User: Which surface of the target does this nanobody cover? The target is a PIN domain-containing protein from Burkholderiaceae.

Target sequence: MKALPTISKPVVLPDASVWFSAYAFGWGYRAFSIPAEVLREQLGAADTTRSQLALAFELGRKRISLSIEKCSSADAGERIALRTLDV

Starting nanobody: QLQLVESGGGLVQPGGSLRLSCEASGFTFSDDEMGWYRQAPGKQRELVAYILSGDRPIYADSVKGRFTISRDNAKNTVYLQMNSLRPEDTAIYYCAKLIRLPSGRWTFYWGKGTPVTVSS

Predicted structure:
Amino acid sequence: MKALPTISKPVVLPDASVWFSAYAFGWGYRAFSIPAEVLREQLGAADTTRSQLALAFELGRKRISLSIEKCSSADAGERIALRTLDV
Amino acid sequence: QLQLVESGGGLVQPGGSLRLSCEASGFTFSDDEMGWYRQAPGKQRELVAYILSGDRPIYADSVKGRFTISRDNAKNTVYLQMNSLRPEDTAIYYCAKLIRLPSGRWTFYWGKGTPVTVSS
């Protein structure tokens, strides 16, 4: 039984996608991205500004943790794009 | 059945204060995440303030230092204390809760809204 991964601070990219990484013992380190449209549509960001995307990310940390817990491993450290947070 | 009932909206002058209340029922209140959104005419609904697990508040940059979110678990009520109000704070304020449906989808459950007008 694994603990839920610990999620890093978000990094908002110029294309408005949001990058983060996550770690849990036994699960390892994995890198992720969330497109701005997922943050707007599923986590309530009002627009694609850095402040709104970061705020939506903070609101969604629990949902994001649940979504990534079940992700399979990415090849060779590849960043995994989260096209939805629905499971 | 989940219910969110807002109150406390009204007309107030710039620089004034209002306290919004959201009474919640139909779920176990402690540790639940919920908060406030607002929608001004012609704009998208935006997050104002939200209480996360462990009573950790988050705020939109536009309201930090002026608005305070809090909860009273004995009354199943979340409050938004709005100080130093500005005309741009004029909006319908919605109590909101992110919920997970039995299907596994996540959605926001919204109250009916309480209007706030900041005008001379």

Reply: It covers a mostly helical surface where the target's leucines L43, L55, L59 and L66 lie among charged residues such as E58 and R63. Every structure and outcome here is computed, and none is measured. Numbering runs sequentially along each chain, not by an antibody scheme. Each step is compared with the reference, the best design so far.

User: Describe the predicted binding consequence of the Y50M substitution.

Reply: Decline, and a large one. In CDR2, Y50 rests against the target's L59, whereas the methionine variant has no reliable binding pose. A flexible chain may be a poor replacement for a broad, rigid ring.

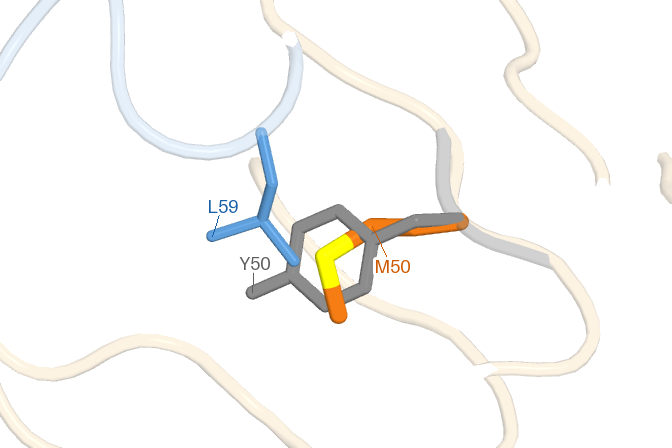
Y50M overlaid on the reference pose, with the old side chain gray, the new one orange and target L59 blue. Here and below, any dashes link polar atoms that lie close in one sampled model; the discussion ignores those that don't recur across predictions.

User: Rate L52V: is it predicted to help, hurt or be neutral?

Reply: It hurts badly. L52 in CDR2 also touches the target's L59, and with valine the nanobody cannot be placed with confidence. Valine is hydrophobic too, but may be too short.

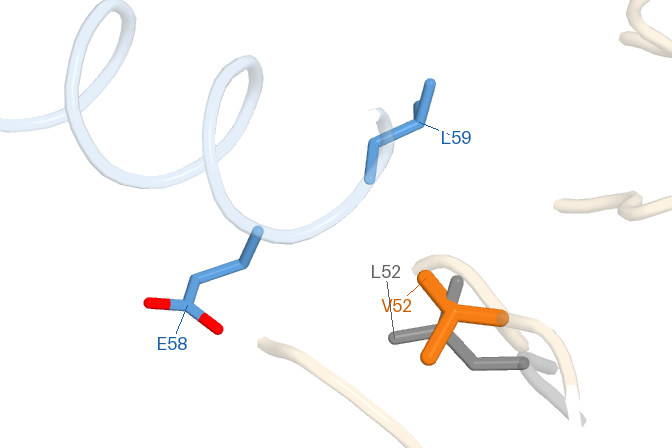
L52V beside target E58 and L59.

User: Say what I58H does to the modelled interaction.

Reply: It loosens it. The nanobody's I58, in CDR2, lies against target L55, E58 and L59. Histidine leaves the pose uncertain, perhaps because a polar ring suits those leucines less well.

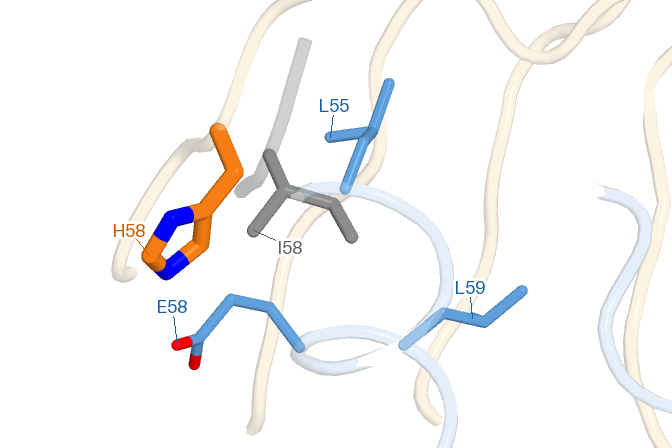
I58H with target L55, E58 and L59.

User: Give a verdict on G104A: tighter, looser or the same predicted binding?

Reply: Much looser. G104 in CDR3 only grazes the target's V87, and the alanine variant finds no convincing pose. So faint a contact explains little; the loop may need glycine's backbone freedom.

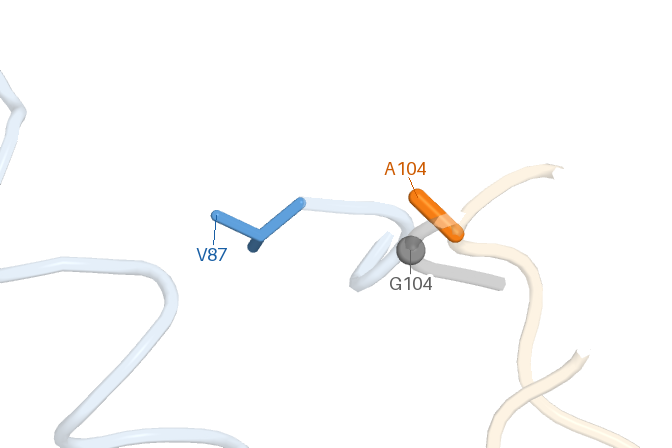
G104A near target V87.

User: What is the predicted consequence of T107D?

Reply: Improvement. Neither threonine nor aspartate at this CDR3 position keeps in touch with the target, so contacts do not explain the gain. T107D joins the reference.

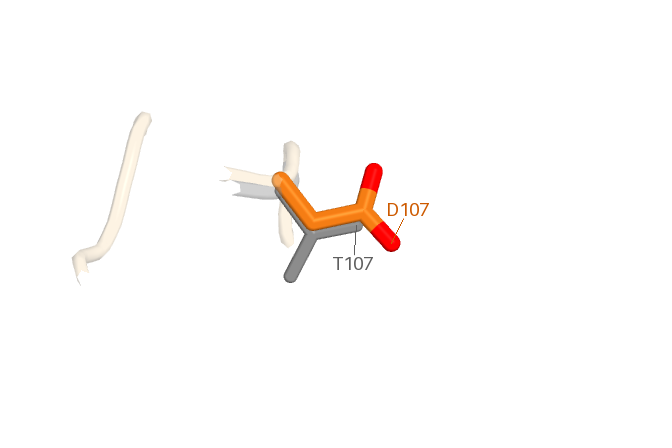
T107D, with no target residue close enough to draw.

User: Is Y50V expected to help, hurt or be neutral?

Reply: It hurts greatly. The ring that meets the target's L59 is removed, and no dependable pose remains. Since methionine also fares poorly, hydrophobicity alone seems insufficient here.

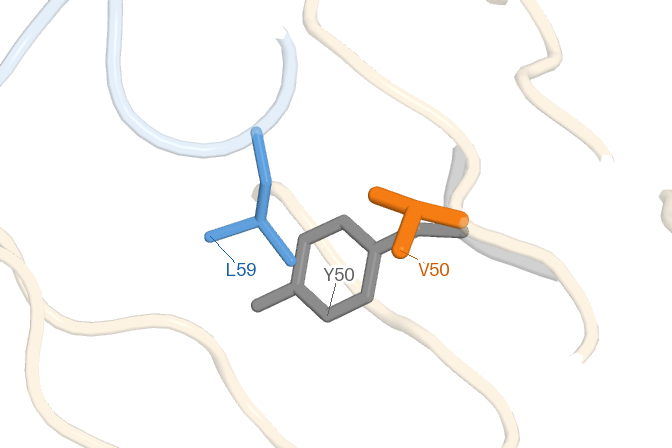
Y50V overlaid on the reference pose, with target L59.

User: What does R105G do to the predicted interaction?

Reply: It loosens it. R105 in CDR3 packs against the target's D86 and forms a salt bridge with it, while glycine hardly reaches it. The nanobody's W106 also loses contact with target L66. Both the missing charge and a floppier loop could contribute.

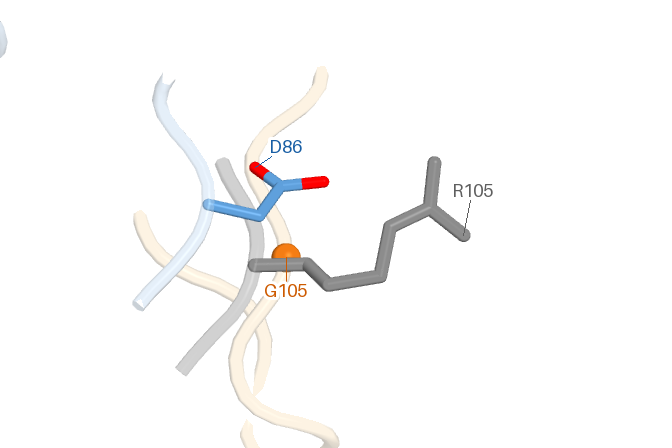
R105G beside target D86.

User: Your verdict on I58K: is modelled binding tighter, looser or the same?

Reply: Far looser. In the current reference, I58 sits against target E58 and L59; with lysine, the binding geometry is unresolved. Although lysine could in principle pair with that glutamate, this result and the histidine one suggest that nonpolar packing matters more.

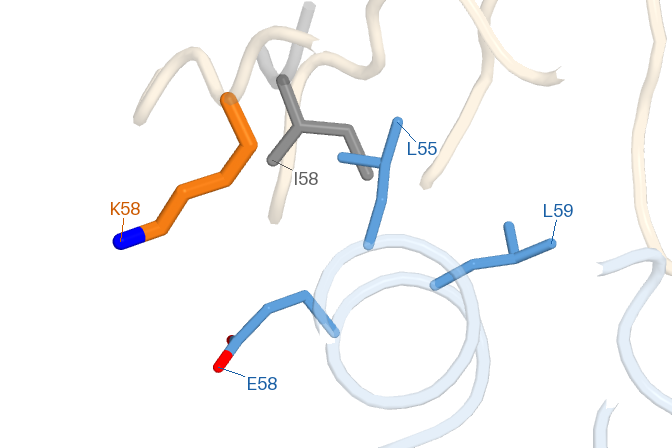
I58K with target L55, E58 and L59.

User: Sum up the predicted effect of L98Y.

Reply: Improvement. L98 in CDR3 only brushes target Q42, L43, L59 and R63. Tyrosine packs against the last three, and hydrogen-bonds to R63 and the backbone of Q42. Its ring appears to fill the space while its hydroxyl reaches polar partners.

Elsewhere, the nanobody's L52, R100 and W106 gain packing against target E58, L66 and K62 respectively, while its I58 leaves target L59. L98Y is carried forward.

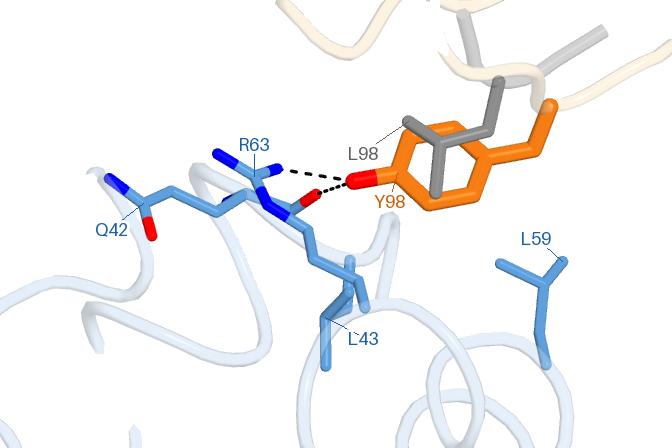
L98Y among target Q42, L43, L59 and R63.

User: How does L52Y rate in the predictions: helpful, harmful or neutral?

Reply: Very harmful. L52 now leans on the target's E58, and tyrosine yields no trustworthy pose. The ring may crowd the helix. With valine also disfavored, this position seems to need leucine's size and shape.

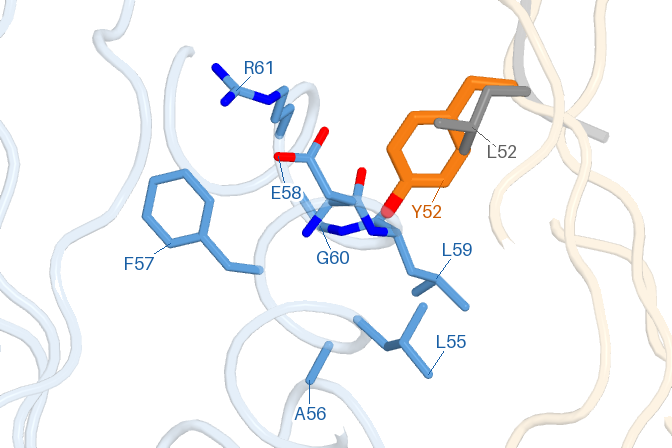
L52Y overlaid on the reference pose, with target residues L55 through R61.

User: Say what F29S does to the computed interaction.

Reply: It tightens it. This CDR1 position has no lasting contact with the target before or after, so the interface offers no explanation. F29S enters the reference alongside T107D and L98Y.

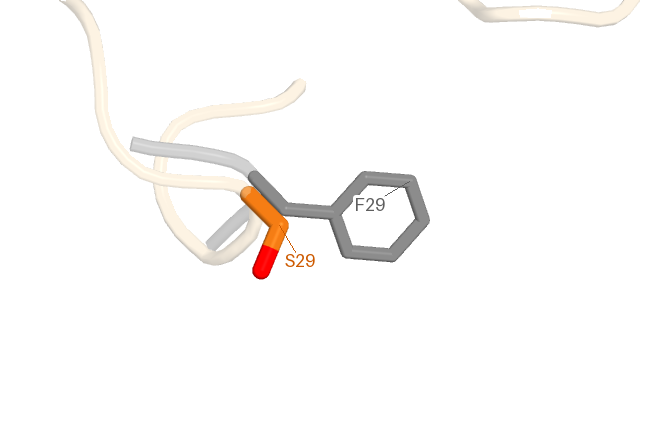
F29S, with no target residue near enough to show.

User: Is predicted binding tighter, looser or the same with F108T?

Reply: Much looser. F108 in CDR3 covers target L43, G44 and L59, and the threonine variant has no well-defined pose. A small, polar side chain probably cannot span that hydrophobic patch.

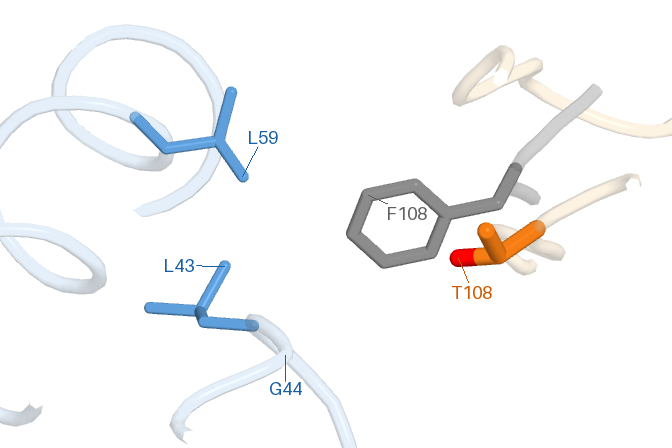
F108T with target L43, G44 and L59.

User: Describe the expected binding consequence of D32Y briefly.

Reply: A steep decline. D32 in CDR1 just skims the target's K62, while tyrosine makes no persistent contact. Losing a negative charge near that lysine may matter, but the contacts do not account for so large a drop.

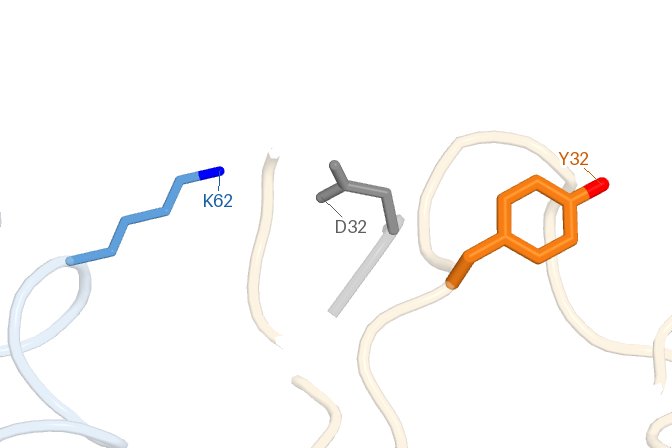
D32Y near target K62.

User: Does Y98M help, hurt or leave predicted binding alone?

Reply: It hurts. Methionine keeps the packing against target L43, L59 and R63 but lacks tyrosine's hydrogen bonds to Q42 and R63, which suggests those bonds are useful.

Framework contacts shift too. The nanobody's Y37 gains packing and a backbone hydrogen bond with target G44, its L47 gains target L59, and its D61 loses a hydrogen bond to target S51.

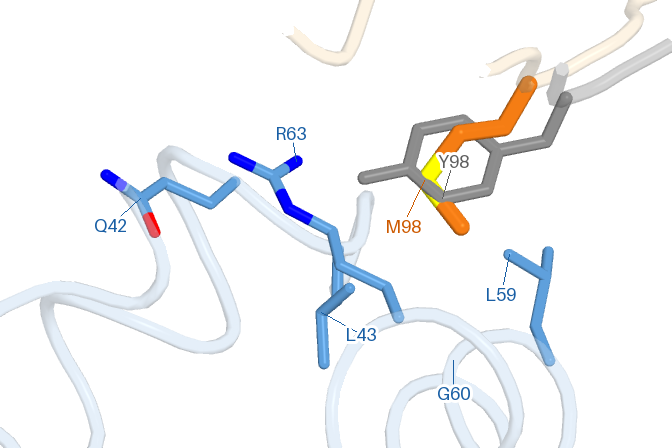
Y98M among target Q42, L43, L59 and R63.

User: What is F108R expected to do to the interaction?

Reply: It loosens it sharply. Phenylalanine's fit against target L43, G44 and L59 gives way to an uncertain pose. Arginine has the length that threonine lacks, but brings charge to a greasy patch, so both results point to a need for nonpolar bulk.

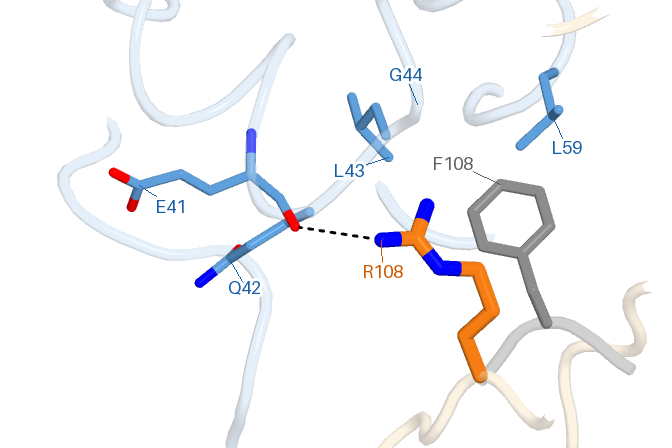
F108R with target L43, G44, L59 and nearby residues.

User: Give a verdict on modelled binding for W106D.

Reply: Far looser. W106 in CDR3 lies against target K62 and R63, and the aspartate variant cannot be reliably positioned. Those long basic side chains may favor a broad aromatic face over a small opposite charge.

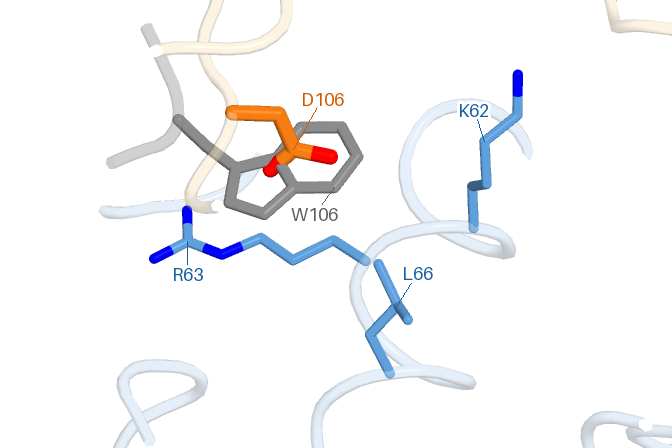
W106D overlaid on the reference pose, with target K62, R63 and L66.

User: In brief, what is the predicted consequence of Y98R?

Reply: A large decline. Tyrosine packs on target L43 and L59 and bonds to Q42 and R63, whereas arginine gives no credible pose. A positive charge is probably unwelcome beside those leucines and the target's own arginine.

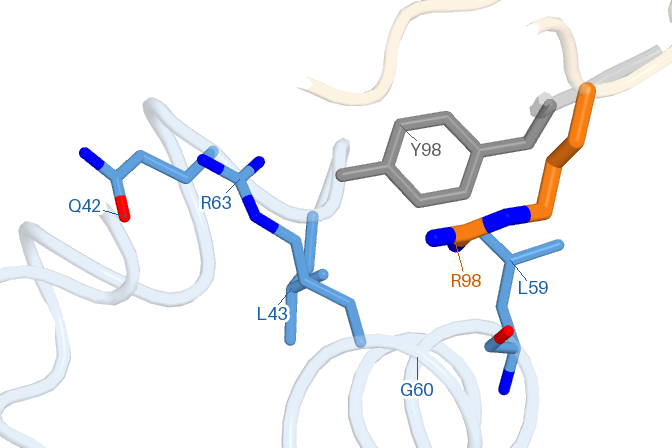
Y98R overlaid on the reference pose, with target Q42, L43, L59 and R63.

User: Rate Y98W for predicted binding.

Reply: It hurts severely. Tryptophan packs against target Q42 and L43, but loses tyrosine's hydrogen bonds and its contact with L59 and R63. The nanobody's R56 loses its salt bridge to target E58, though it also moves away from the like-charged R61, and its D61 no longer bonds to target S51.

In exchange, the nanobody's Q44 hydrogen-bonds to target R40, and its L47 and L52 touch target L59. The larger ring seems to shift the whole interface.

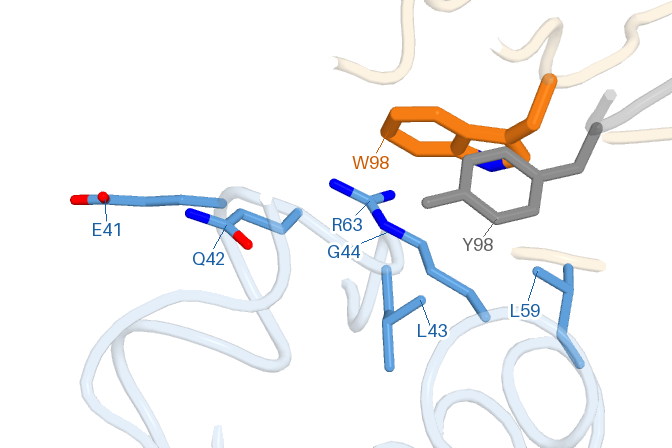
Y98W with target Q42, L43, L59 and R63.

User: Which design comes out best overall?

Reply: The one carrying F29S+L98Y+T107D. It is predicted to bind far better than the start, with moderate confidence in the modelled interface.

Final nanobody: QLQLVESGGGLVQPGGSLRLSCEASGFTSSDDEMGWYRQAPGKQRELVAYILSGDRPIYADSVKGRFTISRDNAKNTVYLQMNSLRPEDTAIYYCAKYIRLPSGRWDFYWGKGTPVTVSS

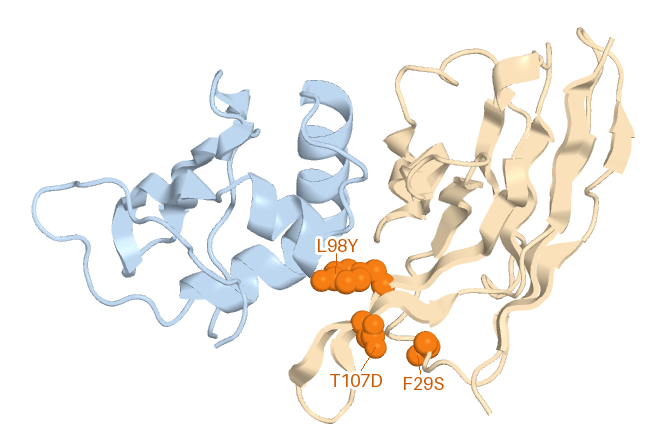
The final complex, with the target pale blue, the nanobody pale orange and the side chains of F29S+L98Y+T107D as orange spheres.

User: What does this target want from a binder?

Reply: The predictions favor closely fitted nonpolar and aromatic side chains over its leucines, with polar partners around them. In the nanobody's CDR3, that means Y98 to pack and hydrogen-bond, F108 to cover target L43 and L59, and W106 to lie along target K62 and R63. In CDR2, it means Y50's ring on target L59, with aliphatic L52 and I58 against target E58 and L55 respectively.

The modelled interface also has salt bridges from the nanobody's E33 and R56 to target K62 and E58, though no step tests them directly. On the nanobody, the predictions further favor S29 and D107, for reasons the contacts leave open, and keeping D32, G104 and R105.

They argue against putting charge at nanobody positions 58, 98, 106 or 108, removing the aromatic rings from the interface, or making L52 or Y98 smaller or larger.